User: The target is transcription elongation factor GreA from Elusimicrobiota: MEKYYLSRKNYEKLREDLTALKEIKAKLSLEIGEAAQQGDLRENAEYAAAKSRQEETLVKIQDLEQKLRNAQITDDIQVDKSEARIGATVTVHDISADIDFTYTLVGSMESNPEKGLLSVQSPLAVSILGKKEGEEFEAVLPKGKKMYKLVKLEYK
The starting minibinder is: MSEDDRVVDAVIAPFAGDPEEDATLRRQLRELRRRFPGKSPQELLAQLLREHPEAREAYRRAQQ

Predicted starting complex, target first:
Amino acid sequence: MEKYYLSRKNYEKLREDLTALKEIKAKLSLEIGEAAQQGDLRENAEYAAAKSRQEETLVKIQDLEQKLRNAQITDDIQVDKSEARIGATVTVHDISADIDFTYTLVGSMESNPEKGLLSVQSPLAVSILGKKEGEEFEAVLPKGKKMYKLVKLEYK
Amino acid sequence: MSEDDRVVDAVIAPFAGDPEEDATLRRQLRELRRRFPGKSPQELLAQLLREHPEAREAYRRAQQ
Repeated sequence: MEKYYLSRKNYEKLREDLTALKEIKAKLSLEIGEAAQQGDLRENAEYAAAKSRQEETLVKIQDLEQKLRNAQITDDIQVDKSEARIGATVTVHDISADIDFTYTLVGSMESNPEKGLLSVQSPLAVSILGKKEGEEFEAVLPKGKKMYKLVKLEYK
Repeated sequence: MSEDDRVVDAVIAPFAGDPEEDATLRRQLRELRRRFPGKSPQELLAQLLREHPEAREAYRRAQQ
């Protein structure tokens, strides 16, 4: 069975499109019935047009239903980036101070204090590694323990 | 604890472990807050590291 990969936003859009197509199909069914009750001239032209449009709509519905049935949401495939790792840019909230700090987690040879590049070997980064967005955690720092919250996690 | 103390603690807590370094960094950072009252805590950290080689060294040691 073949997979169809798309974002969550695009999946929801396709579901909305499917609903709209099913409404169009229902309206076309009524139009076909009305055309069948009219005279020969209108029945020939209008009936054929409505029937052709219904067939096109049915094919679109079947195609979209198959795509949705086989859908794999790509946002879920990136679950290994749900935690802070080297390469992440994180915003941590110092809970007691009510202050946010933003760092990019890098190797020790790449650290640059003025650019917010924080070594993964630093005490703060060691406490951040493996945490998920929204998670509160305790950091063991040179001055002692402090409580933080990981308020933003992103990979650029 | 005053707001000034909270900000100073938050800025240096990740890298100031030695008591003598801590006292020096706090004094330097309070002076920077007075000189630059509009800077955010993270901007003050960057300024501290730009102006004070000993602060840069303490920060680098904490990255090891």

Expert: The structures and the effect of every mutation are inferred by computation, not measured.

User: Binder Gln42 lies against target Phe101 and hydrogen-bonds to the backbone of target Thr102. Does asparagine in place of Gln42 cost any predicted binding?

Expert: No cost; predicted binding holds. Asparagine keeps both contacts, so a shorter amide seems sufficient. The starting design remains the baseline.

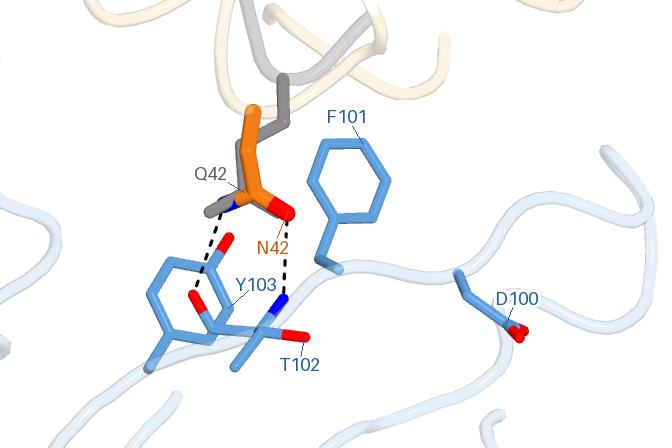
Asparagine (orange) in place of Gln42 (gray), with target residues Asp100 to Tyr103 (blue). These views use one predicted model apiece and draw its polar contacts as dashes; some don't hold up in repeat predictions, and the text doesn't count them.

User: Binder Tyr59, in helix 4, rests on target Pro113. True or false: leucine in place of Tyr59 is predicted to bind less tightly.

Expert: True, it is predicted to bind less tightly. Leucine still meets Pro113, which suggests that tyrosine's ring or hydroxyl offers something more.

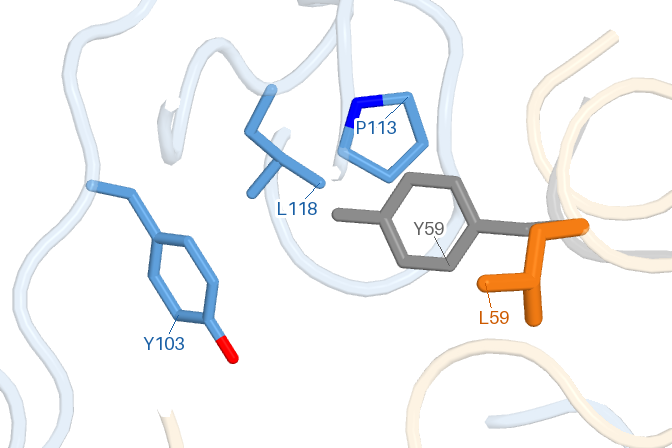
Leucine in place of Tyr59, near target Tyr103, Pro113 and Leu118.

User: Take alanine in place of Arg6, aspartate in place of Ala13, glutamate in place of Gln42 and arginine in place of Gln63. The originals touch target Ala97, Lys146, Phe101 and, faintly, Ser122, respectively. Is this candidate a stronger predicted binder?

Expert: No, it is predicted to be far weaker. It has no reliable placement on the target, so contacts cannot show which mutation is responsible.

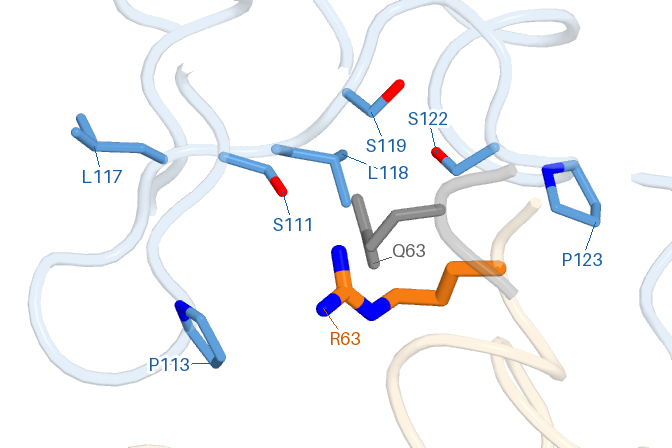
Arginine in place of Gln63, overlaid on the baseline pose near target Ser111 and Ser122.

User: Binder Val11 contacts target Phe101, Arg26 sits near target Lys143, Ala46 grazes target Glu114, and Ala62 grazes target Pro123. Do phenylalanine in place of Val11, tyrosine in place of Arg26, tyrosine in place of Ala46 and proline in place of Ala62 together cost anything?

Expert: Yes, much predicted binding is lost, and the pose becomes uncertain. Aromatic crowding or proline disrupting helix 4 could contribute, but neither is isolated.

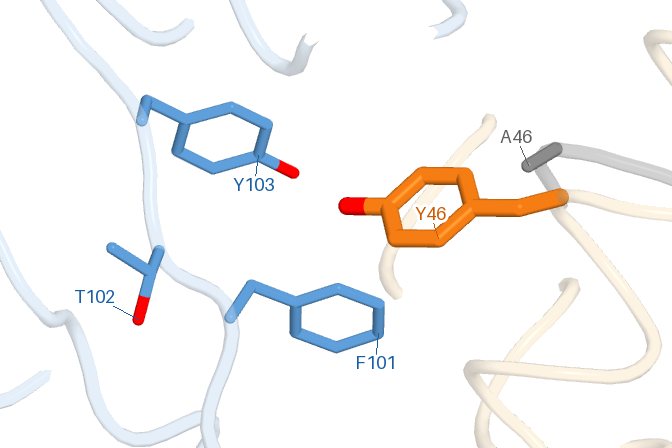
Tyrosine in place of Ala46, overlaid on the baseline pose near target Phe101 to Tyr103.

User: True or false: isoleucine in place of Val11, against target Phe101, weakens predicted binding.

Expert: False; predicted binding is roughly equal. Isoleucine only brushes the ring, and its extra carbon apparently adds little here. Val11 stays.

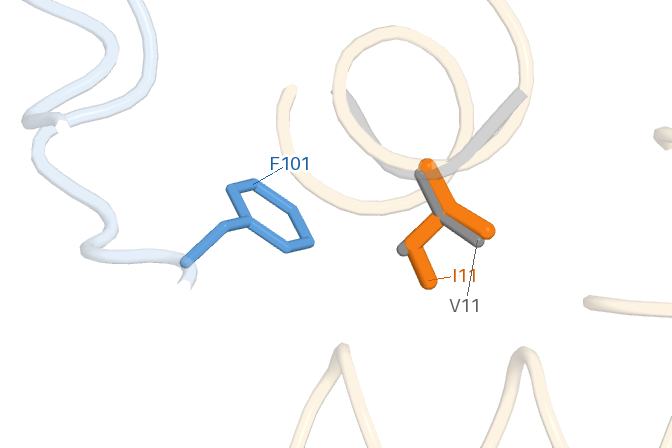
Isoleucine in place of Val11, beside target Phe101.

User: Binder loop residue Pro14 lightly touches target Leu124, Leu141, Pro142 and Tyr148. Does asparagine in place of Pro14 give a stronger predicted binder?

Expert: No, an equivalent one in the prediction. Asparagine also just skims this nonpolar patch, which may explain the tie. Pro14 stays.

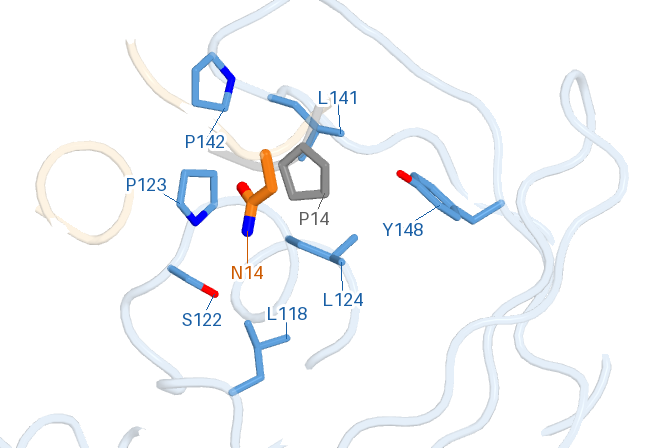
Asparagine in place of Pro14, near target Leu124, Leu141 and Pro142.

User: Binder Val7, in helix 1, leans on target Ile99. Does isoleucine in place of Val7 cost anything?

Expert: No cost; modelled binding holds, probably because either branched side chain supplies the hydrophobic contact. The baseline stands.

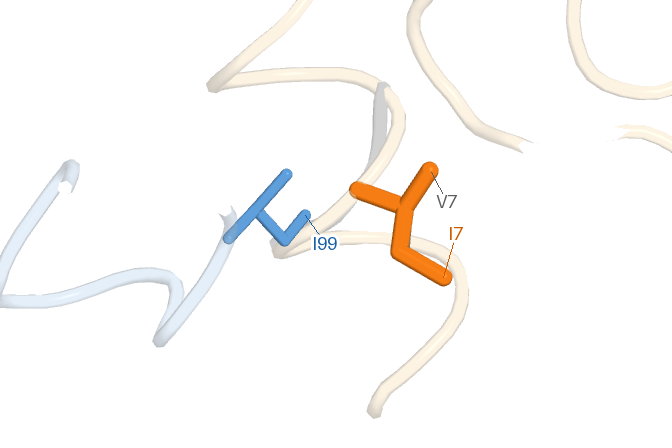
Isoleucine in place of Val7, beside target Ile99.

User: Binder Gln63 grazes target Ser111, Ser122 and nearby residues. True or false: arginine in place of Gln63, alone, weakens predicted binding.

Expert: True, predicted binding is weaker. Arginine hydrogen-bonds to Ser111 and lies against Ser122, so the contacts do not explain the loss.

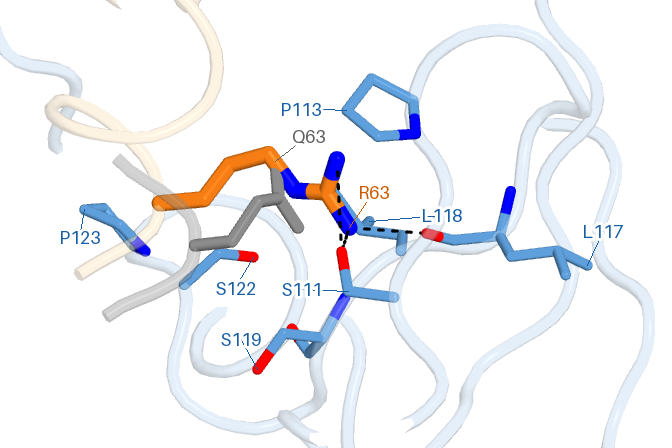
Arginine in place of Gln63, near target Ser111, Ser119 and Ser122.

User: Binder loop residue Ala16 skims target Pro142 and Lys143. Is the candidate with serine in place of Ala16 predicted to be stronger?

Expert: No, it is predicted to be equivalent. Contact remains faint, and the hydroxyl seems to find no useful partner. Ala16 stays.

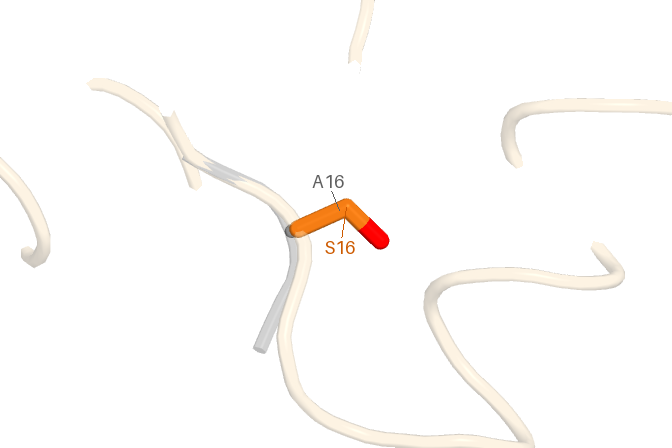
Serine in place of Ala16, with no target residue close enough to draw.

User: Does leucine in place of Gln42, the helix 3 residue meeting target Phe101 and Thr102, cost anything?

Expert: No, it gains predicted binding and becomes the baseline. Leucine loses the hydrogen bond but stays against Phe101, while binder Arg50 gains a salt bridge to target Glu114. A nonpolar side chain plausibly suits the aromatic ring.

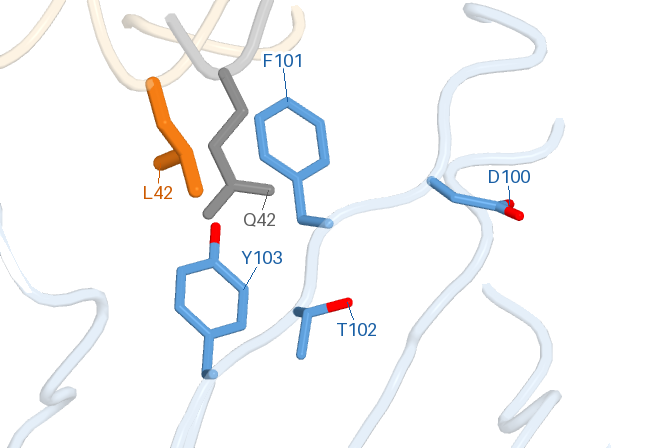
Leucine in place of Gln42, near target Phe101 and Thr102.

User: Binder Ala13 now only brushes target Leu141, Pro142, Lys143 and Lys146. True or false: serine in place of Ala13 weakens predicted binding.

Expert: False; it is predicted to bind more tightly, and Ser13 joins Leu42 in the baseline. Serine's contacts are also faint and leave the gain unexplained.

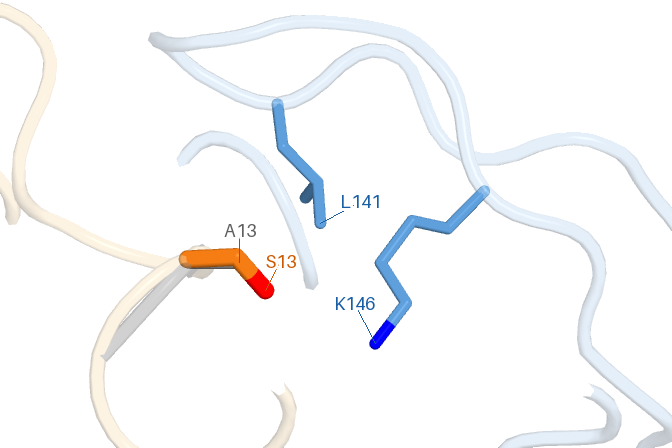
Serine in place of Ala13, near target Leu141 and Lys146.

User: Binder Pro14 grazes target Pro123, Leu141, Pro142 and Tyr148. Does leucine in place of Pro14 make a stronger predicted binder?

Expert: No, predicted binding is far weaker. Leucine reaches target Phe101, but binder Leu42 loses that ring and binder Asp9 loses its salt bridge to target Lys146. Since asparagine is tolerated in the starting design, leucine's bulk is a likelier cause than losing proline.

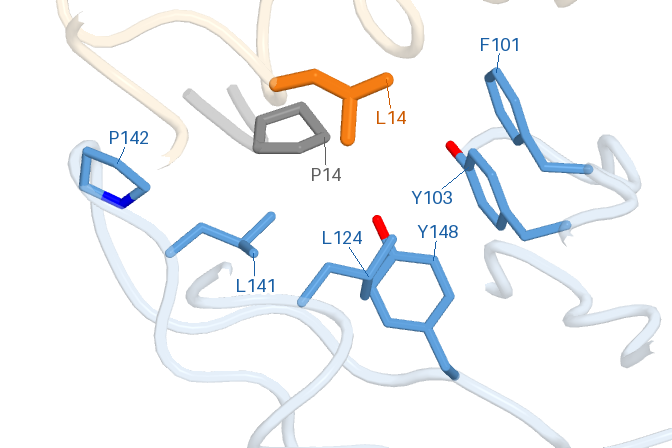
Leucine in place of Pro14, near target Phe101, Leu124 and Leu141.

User: Binder Ile12, in helix 1, has no consistent target contact. Does glutamate in place of Ile12 cost anything?

Expert: Yes, predicted binding falls sharply, and no dependable pose emerges. Isoleucine may support the binder's own core, where a charge would be unfavorable.

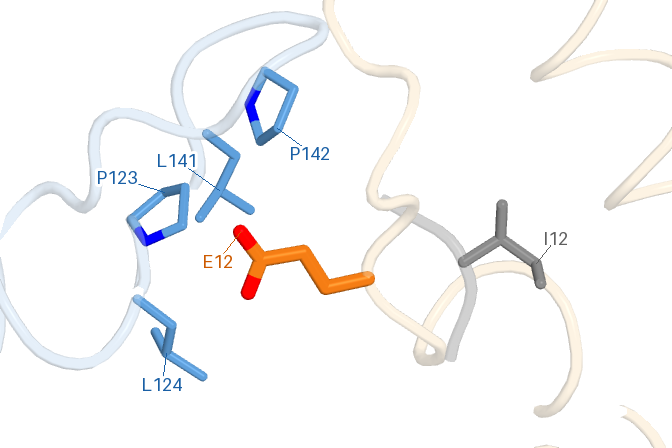
Glutamate in place of Ile12, overlaid on the baseline pose near target Leu124 and Leu141.

User: Binder loop residue Phe15 just reaches target Pro142. True or false: tyrosine in place of Phe15 weakens predicted binding.

Expert: True, and the predicted loss is large. Tyrosine's light contacts with target Leu118 and Pro142 do not explain it; perhaps the hydroxyl disturbs the binder's internal packing.

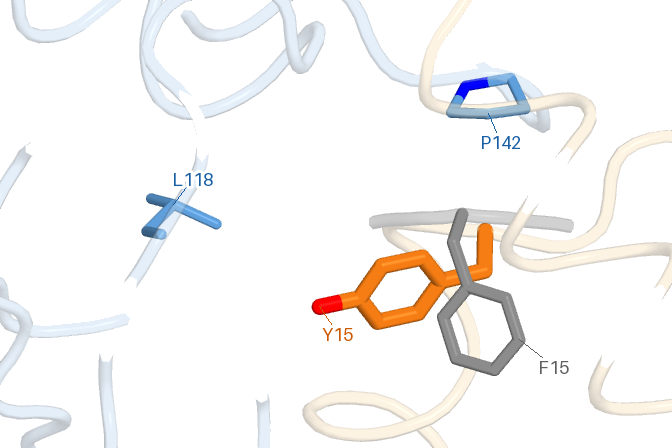
Tyrosine in place of Phe15, near target Leu118 and Pro142.

User: Take isoleucine in place of Val11, alanine in place of Ser13, glutamine in place of Leu42 and glutamine in place of Leu45. Val11 currently lacks a stable contact, Ser13 brushes target Lys146, Leu42 meets target Phe101, and Leu45 grazes target Pro113. Is this candidate predicted to be stronger?

Expert: Yes, it is predicted to be stronger and becomes the baseline. Ile11 and Gln45 settle against Phe101, and Gln45 hydrogen-bonds to target Tyr103. The restored Ala13 rests on Lys146, and the restored Gln42 again bonds to target Thr102's backbone. Only Gln45 separates this sequence from the earlier, neutral Ile11 candidate, so its mix of packing and hydrogen bonding probably drives the gain, at least alongside Ile11.

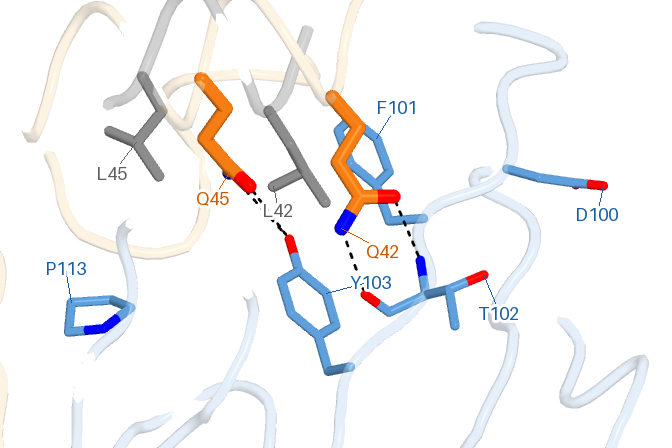
Glutamines in place of Leu42 and Leu45, near target Phe101, Thr102, Tyr103 and Pro113.

User: Does alanine in place of Val7, against target Ile99, cost anything?

Expert: Yes, predicted binding is lost. Alanine scarcely reaches Ile99, and binder Ile11 and Pro14 lose their packing against target Phe101 and Leu124. With valine and isoleucine comparable, this position seems to need more nonpolar bulk than alanine offers.

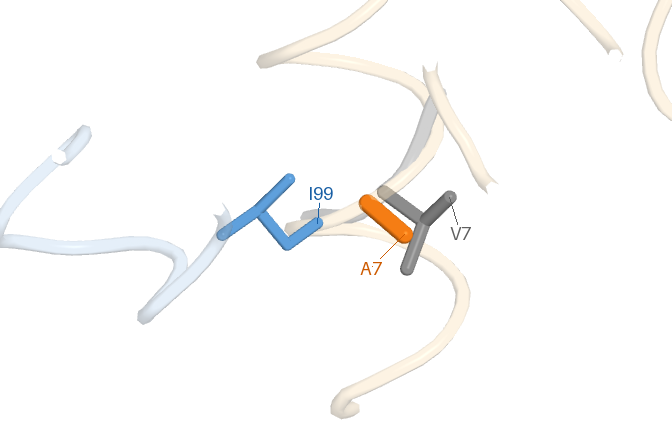
Alanine in place of Val7, beside target Ile99.

User: Consider valine in place of Ala16, aspartate in place of Arg26, phenylalanine in place of Gln45 and histidine in place of Arg50. The first two originals lie near target Lys143, Gln45 engages target Phe101 and Tyr103, and Arg50 grazes target Glu114. True or false: predicted binding weakens.

Expert: True, it is predicted to bind far less tightly. Val16 makes little contact, Asp26 has no steady partner, and His50 forms a backbone hydrogen bond with Glu114. Phe45 lies on target Pro113 and cannot replace the hydrogen bond to Tyr103. That may matter, but no mutation is isolated.

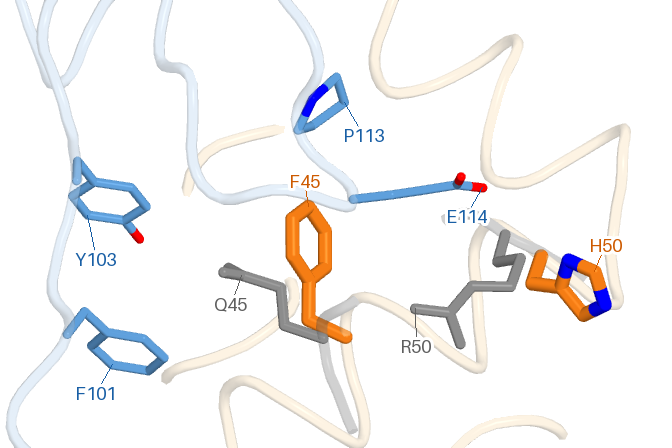
Phenylalanine in place of Gln45 and histidine in place of Arg50, near target Phe101, Tyr103, Pro113 and Glu114.

User: Which design is best overall?

Expert: The one whose net mutations are isoleucine in place of Val11 and glutamine in place of Leu45. It has a confidently modelled interface and is predicted to bind far better than the start: MSEDDRVVDAIIAPFAGDPEEDATLRRQLRELRRRFPGKSPQELQAQLLREHPEAREAYRRAQQ

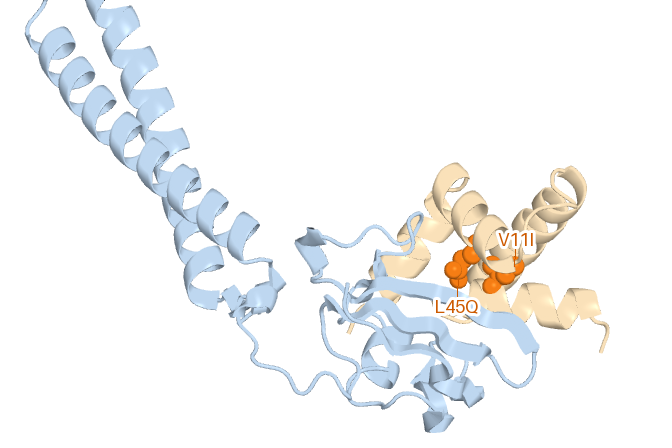
The final complex, with the target pale blue, the binder pale orange and the changed side chains as orange spheres.

User: What does this target want from a binder?

Expert: The predictions favor surrounding target Phe101 with binder Ala10, Ile11, Gln42 and Gln45, with the glutamines also hydrogen-bonding to target Thr102 and Tyr103. Position 42 accepts asparagine or leucine too, at least alongside Leu45. They favor a branched hydrophobic residue at binder position 7 against target Ile99, and tyrosine at 59 against target Pro113 and Leu118. Binder Asp22 pairs with target Lys143, and binder Gln63 hydrogen-bonds to target Ser119 and Ser122.

In the binder, they disfavor alanine at 7, leucine at 14 or 59, and arginine at 63. They also favor keeping Ile12 and Phe15 nonpolar, although neither makes much contact with the target.